Designing a minibinder against an HxlR-type helix-turn-helix protein

The starting design is a helical minibinder of 93 residues, modelled against an HTH hxlR-type domain-containing protein from Actinomycetes. All structures and binding effects here are computed and await experimental confirmation.

Target: MTHRTVGGGPGLPAGDPRALVDAPSPDCPVEIALAALRGRWTTLVVRELLGGERGYGELRAALPKLSDKVLSERLAQLAGAGVVVRERRPGWPPTVRYALTPRGRELGPVLQALWDWGAAAD

Starting design: DDDDAEEELRDFLIESRAALARLLPPREVKTVEELIRMGTSSDPEMLEYVREGLRELRRRSPTLLANVSPEGRAEFERILDRFERLLERRMRQ

Modelled complex:
Amino acid sequence: MTHRTVGGGPGLPAGDPRALVDAPSPDCPVEIALAALRGRWTTLVVRELLGGERGYGELRAALPKLSDKVLSERLAQLAGAGVVVRERRPGWPPTVRYALTPRGRELGPVLQALWDWGAAAD
Amino acid sequence: DDDDAEEELRDFLIESRAALARLLPPREVKTVEELIRMGTSSDPEMLEYVREGLRELRRRSPTLLANVSPEGRAEFERILDRFERLLERRMRQ
Repeated sequence: MTHRTVGGGPGLPAGDPRALVDAPSPDCPVEIALAALRGRWTTLVVRELLGGERGYGELRAALPKLSDKVLSERLAQLAGAGVVVRERRPGWPPTVRYALTPRGRELGPVLQALWDWGAAAD
Repeated sequence: DDDDAEEELRDFLIESRAALARLLPPREVKTVEELIRMGTSSDPEMLEYVREGLRELRRRSPTLLANVSPEGRAEFERILDRFERLLERRMRQ
């Protein structure tokens, strides 16, 4: 069941999508985006993949202070959120590559906006 | 716990590194080390990928170890057996 109200909330135009959000919930579009990006290192992993497809070892090399545990957790989180796709090649040596999905590439402008907002706070 | 199993794989990597370097060409050592590191993942799909990589490594071991003594080949098999046991414990979590 979607959260809908007739008309807008206080201080919002009628039909404004923000009037549909009266509490935190997993279905809130902002909460969905925040959940996909939660955790330290997540945005840096996405930024690496905005530059193109990467192998596991290439991500490790690009983010050398990031542990294997945390990298794996962030990749699994991003894959579960539909941001990243894992492509495997059978055979030897084993090869696994990560790329942003079309939905994941849409995070580029989102991260830029976050950067711009943070930079203006100086 | 997940942190304990990850630490065991990390320790395994450290403990096996010298033997792997004696038994395998340098490029293959790096490949095996990366496979062990990926085994620290909590992602079941990654762990299954690592398991498939381990199977492929066993399949290729006669070729990779063609110039290694029977004792060295037995040592390599013990390393792979230990890796498999640690990986299976990770996968049951």

The binder's second and third helices gather around a target loop, with T31, L35, E56, L57 and R60 lying against the target's W92 and E28 hydrogen-bonding to it. Binder Y49 rests on target R88 and P94 to V96, and binder M38 on target Y56. Salt bridges join binder D43 to target R86, binder E45 to target R86 and R88, and binder D3 and E6 to target K69.

Every substitution is in the binder. Each mutant is compared with the template, the best design so far.

Q: With D3->V/T31->I, is the binder predicted to hold the target more firmly?

A: No, about as firmly as before, so the template stays. In helix 1, valine gives up the salt bridge to target K69, while binder R10 gains one to target D68, perhaps in compensation. In helix 2, isoleucine, branched like threonine, covers the same target residues, W92 and P93.

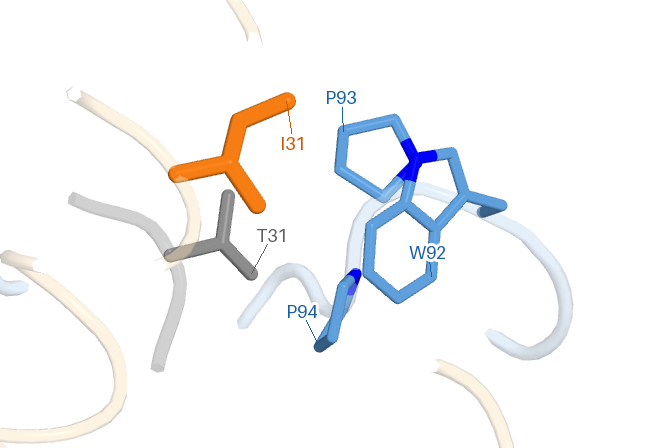
T31->I beside target W92, P93 and P94, with the old side chain gray, the new one orange and target residues blue. These views use one predicted model apiece and draw its polar contacts as dashes; the description keeps to bonds found in a majority of the models.

Q: Would you keep the L35->M/M46->L mutant or drop it?

A: Either way; predicted binding hardly shifts, and the template stands. Methionine in helix 2 keeps leucine's contacts with target W92 and P94. Leucine in helix 3 settles against target Y56 and V96, which methionine only grazes. The binder also loses a hydrogen bond to target W92 and a salt bridge to target R88, which may offset the added packing.

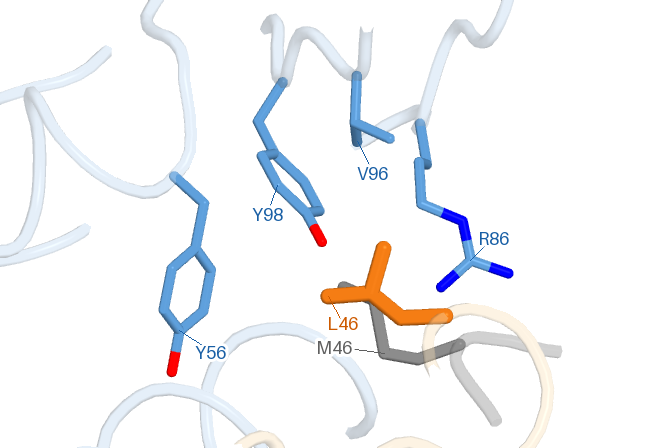
M46->L among target Y56, R86, V96 and Y98.

Q: Is E28->D/E48->D likely to harm binding?

A: No, it is predicted to be beneficial, and this mutant becomes the template. Both acids shorten by one carbon. Binder D28 in helix 2 keeps the hydrogen bond to target W92, and D48 in helix 3 takes over the salt bridge to target R88 from binder E45. Binder V32, S41 and M46 gain contacts with target W92, S72 and Y56, respectively. The shorter acids may let the helices seat better, though neither can be credited alone.

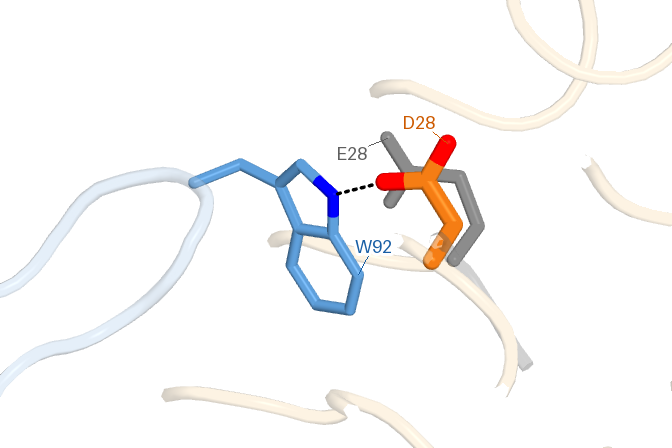
E28->D next to target W92.

Q: Does D43->Y/D48->Y help or hurt?

A: It hurts predicted binding badly. In the template, loop residue D43 and helix 3 residue D48 pair with target R86 and R88. Bulky, neutral tyrosines cannot form those salt bridges, a plausible cause, but the mutant has no reliable modelled position in which to check.

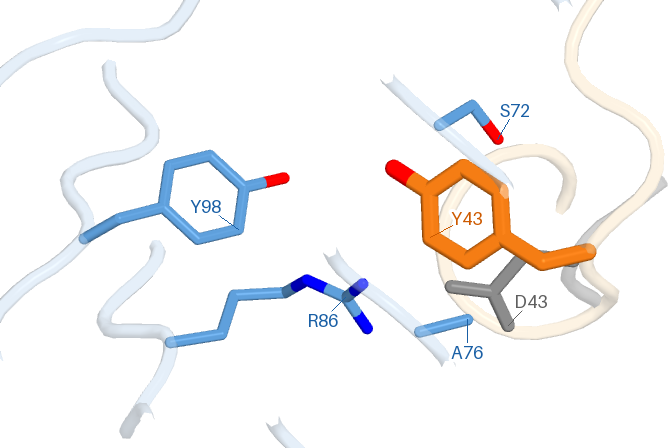
D43->Y, overlaid on the template's pose, near target S72, A76, R86 and Y98.

Q: What is your call on E52->K/L64->K: keep, cut or indifferent?

A: Cut; computed binding worsens sharply. In helix 3, position 52 only brushes target R88 before and after, while K64 newly reaches target W92. Binder D48 loses its salt bridge to target R88. Added positive charge may be unwelcome near the target's arginines.

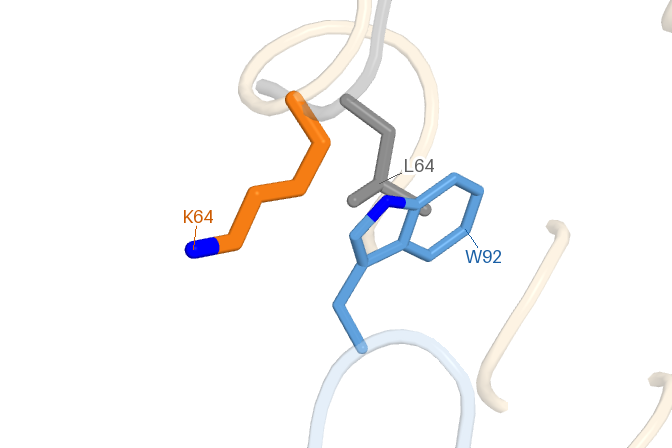
L64->K by target W92, with the old binder laid onto the new pose.

Q: Would T31->L/D48->E give the binder a firmer hold?

A: No, a far weaker one is predicted. Leucine touches target P93 but no longer W92, and binder D28, V32 and L35 lose that tryptophan too. Returning position 48 to glutamate forfeits the salt bridge to target R88, suggesting that the acid's length matters here, although either substitution could drive the decline.

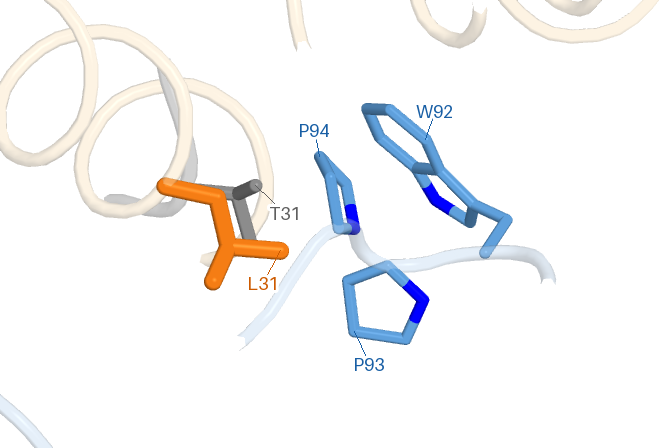
T31->L alongside target W92, P93 and P94.

Q: Would you keep D43->N/L57->I or drop it?

A: Drop it; predicted binding suffers greatly, and the mutant cannot be placed with confidence. Asparagine has aspartate's shape without the charge that pairs with target R86. Isoleucine branches closer to the backbone than the helix 3 leucine that lies on target W92. Either difference could be responsible.

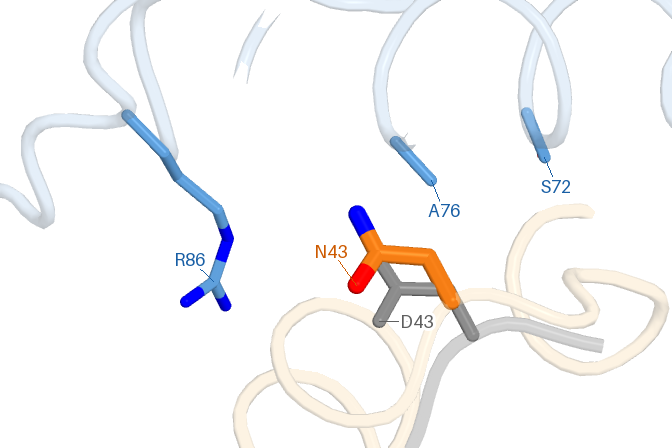
D43->N with target S72, A76 and R86.

Q: Is L35->Y/T40->D likely to be harmful?

A: Yes, predicted binding is weaker. In helix 2, leucine touches both W92 and P94 of the target. Tyrosine stays on P94 and hydrogen-bonds to its backbone but leaves W92, as does binder V32. Position 40 stays at the fringe of target D68 and K69. The new hydrogen bond seems a poor trade for covering the tryptophan.

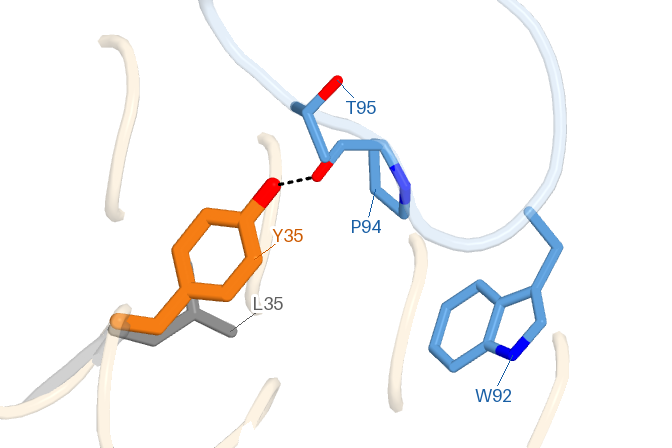
L35->Y near target W92, P94 and T95.

Q: Does Y49->K/L57->F help or hurt?

A: It hurts, with a large predicted loss and no dependable model of the complex. In helix 3 of the template, Y49 spreads across target R88, P94, T95 and V96 and hydrogen-bonds to the target's backbone. Lysine lacks the ring and would bring positive charge near that arginine. Phenylalanine might also crowd target W92, so the blame cannot be divided.

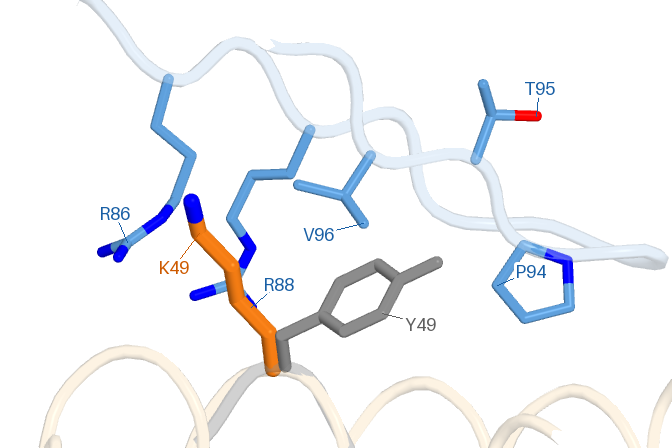
Y49->K, overlaid on the template's pose, with target R86, R88, P94, T95 and V96.

Q: Give me a call on R37->K/S41->Y: keep, cut or indifferent?

A: Cut; modelled binding worsens. Lysine in helix 2 adds a salt bridge to the existing contact with target D68. In the binder's loop, tyrosine exchanges serine's hydrogen bond to target S72 for packing against target D68 and K69. Binder D28 and V32 lose target W92, so making room for the ring may disturb distant contacts.

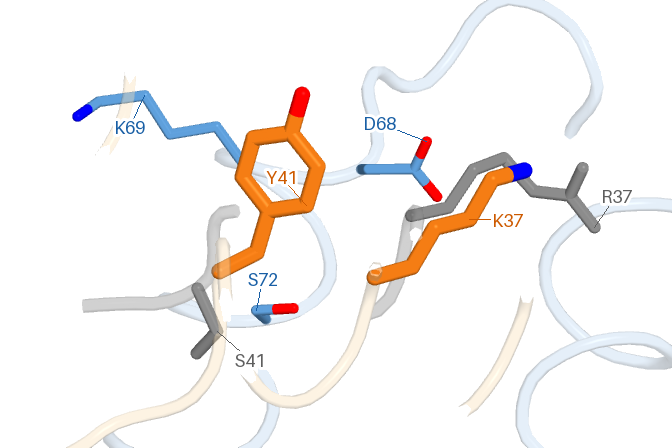
R37->K/S41->Y beside target D68, K69 and S72.

Q: Had the binder carried E34->K/E45->D, would it hold on more firmly?

A: No, much less firmly in the prediction, which leaves its placement uncertain. In the template, E34 of helix 2 skims target Y56 and G57, and E45 of helix 3 pairs with target R86. The charge reversal may be unfavorable, or aspartate may fall short of the arginine. Shortening an acid is not automatically safe.

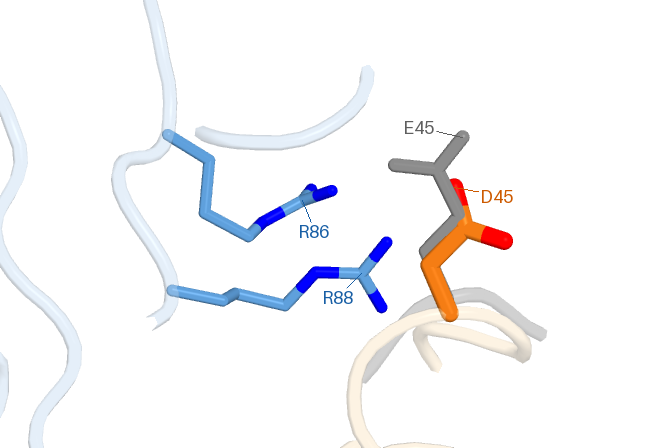
E45->D with target R86 and R88.

Q: Would you keep the S42->N/E56->A mutant or drop it?

A: Keep it; predicted binding improves, and it becomes the template. The loop serine makes only glancing contact with target S72 and E73, whereas the longer asparagine hydrogen-bonds to E73. Alanine in helix 3 still lies against target G91 and W92, so that contact needs no acid. Binder E34 also gains a hydrogen bond to the backbone of target G57. Either substitution, or both, may supply the benefit.

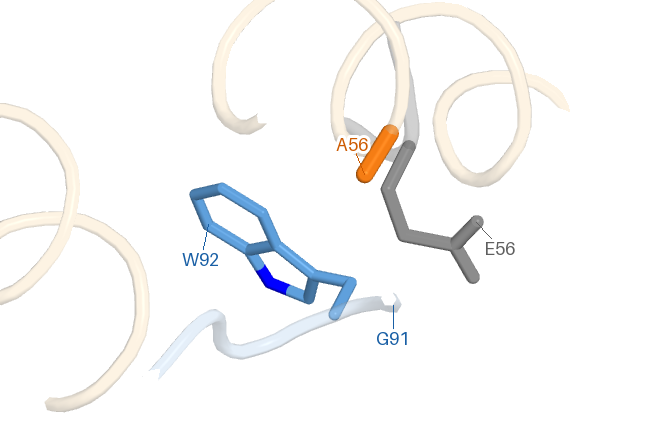
E56->A next to target G91 and W92.

Q: Is R37->K/G53->M likely to harm binding?

A: Yes, severe harm is predicted, and the binder sits differently. R37 in this template both touches target D68 and forms a salt bridge with it, while lysine finds no lasting partner. In helix 3, glycine lies near target W92 and P94, yet methionine makes little contact. Its bulk may force the shift.

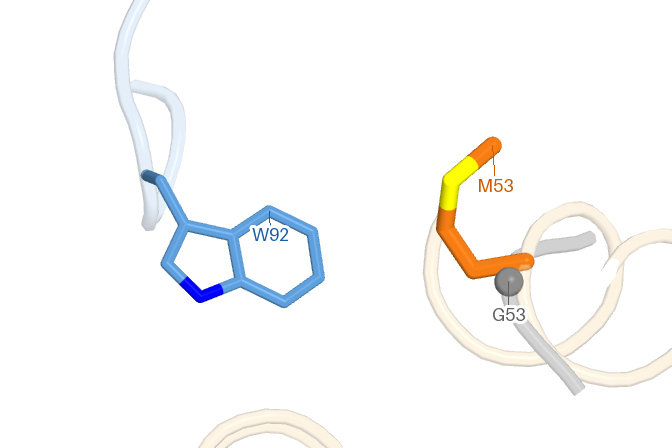
G53->M by target W92, with the old binder laid onto the new pose.

Q: Does E34->L/R37->K help or hurt?

A: It hurts computed binding greatly, and no trustworthy pose emerges. The template's E34 rests on target Y56 and bonds to the backbone of target G57. A leucine side chain cannot hydrogen-bond, and lysine may not reproduce arginine's fit against target D68, so helix 2 could lose two footholds.

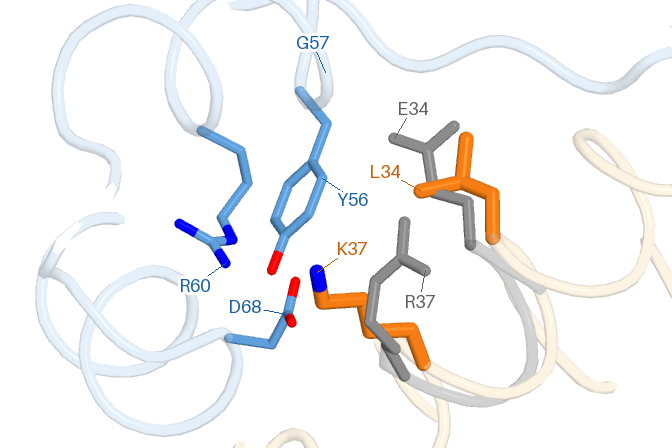
E34->L/R37->K, overlaid on the template's pose, with target Y56, G57, R60 and D68.

Q: What is the call on E6->Y/D43->E: keep, cut or indifferent?

A: Cut; predicted binding falls steeply. The substituted residues' own contacts do not explain it: tyrosine in helix 1 gains packing on target D68 and K69, and glutamate retains target A76 and R86. Binder D28, S41 and N42 all lose their hydrogen bonds to the target, however, perhaps because the longer acid displaces the loop.

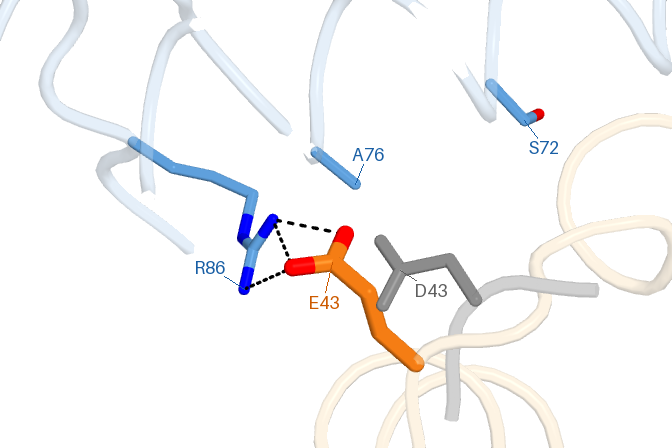
D43->E among target S72, A76 and R86.

Q: With R37->H/D43->Y, would the binder grip the target more firmly?

A: No, it is expected to grip far less firmly, and its position is unresolved. The template's R37 and D43 form salt bridges with target D68 and R86. Histidine is shorter than arginine and mostly neutral, and tyrosine is uncharged, so both bridges are probably lost.

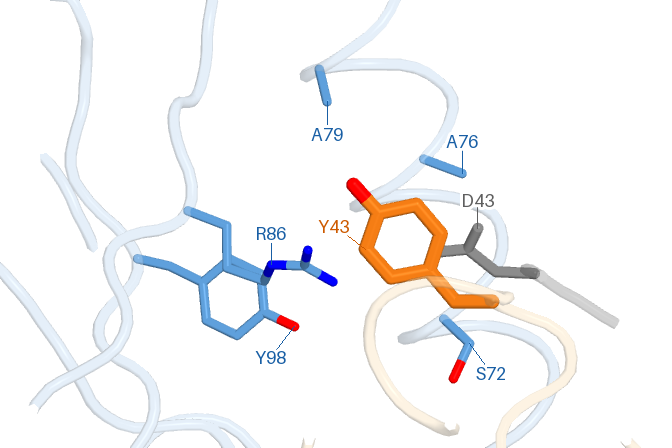
D43->Y near target S72, A76, A79, R86 and Y98.

The best design overall carries E28->D/S42->N/E48->D/E56->A. It is predicted to bind far better than the starting design, with a confidently modelled interface.

Final design: DDDDAEEELRDFLIESRAALARLLPPRDVKTVEELIRMGTSNDPEMLDYVREGLRALRRRSPTLLANVSPEGRAEFERILDRFERLLERRMRQ

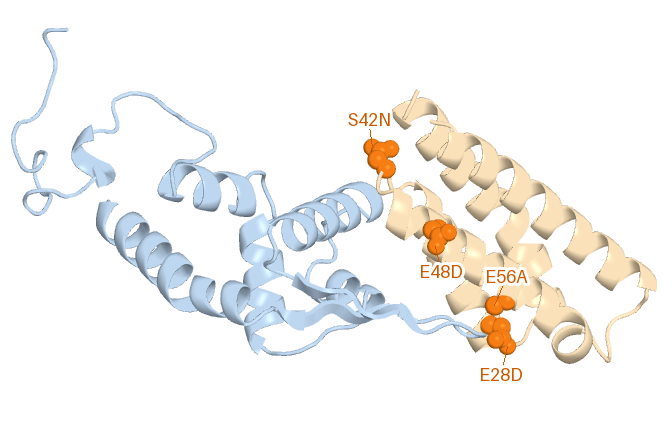
The final complex, with the target pale blue, the binder pale orange and side chains that differ from the start as orange spheres.

The predictions favor a binder that encloses target W92, using T31, V32, L35, A56, L57 and R60 for packing and D28 for a hydrogen bond. Beside them, binder Y49 supplies an aromatic ring and hydrogen bonds along target P94 to V96, while nonpolar side chains at binder positions 38 and 46 cover target Y56.

They also favor matched charges, with binder D43 and E45 facing target R86, binder D48 facing target R88, and binder R37 facing target D68. Small polar residues at binder positions 41 and 42 bond to target S72 and E73, and binder E34 to the backbone of target G57.

The predictions argue against uncovering the target's tryptophan, adding lysines near its arginines, or putting large side chains at binder positions 41 and 53. Every mutant that replaces binder D43 or R37 is predicted to bind worse, even with a similar residue. Because the substitutions come in pairs, each preference at a single position remains an inference.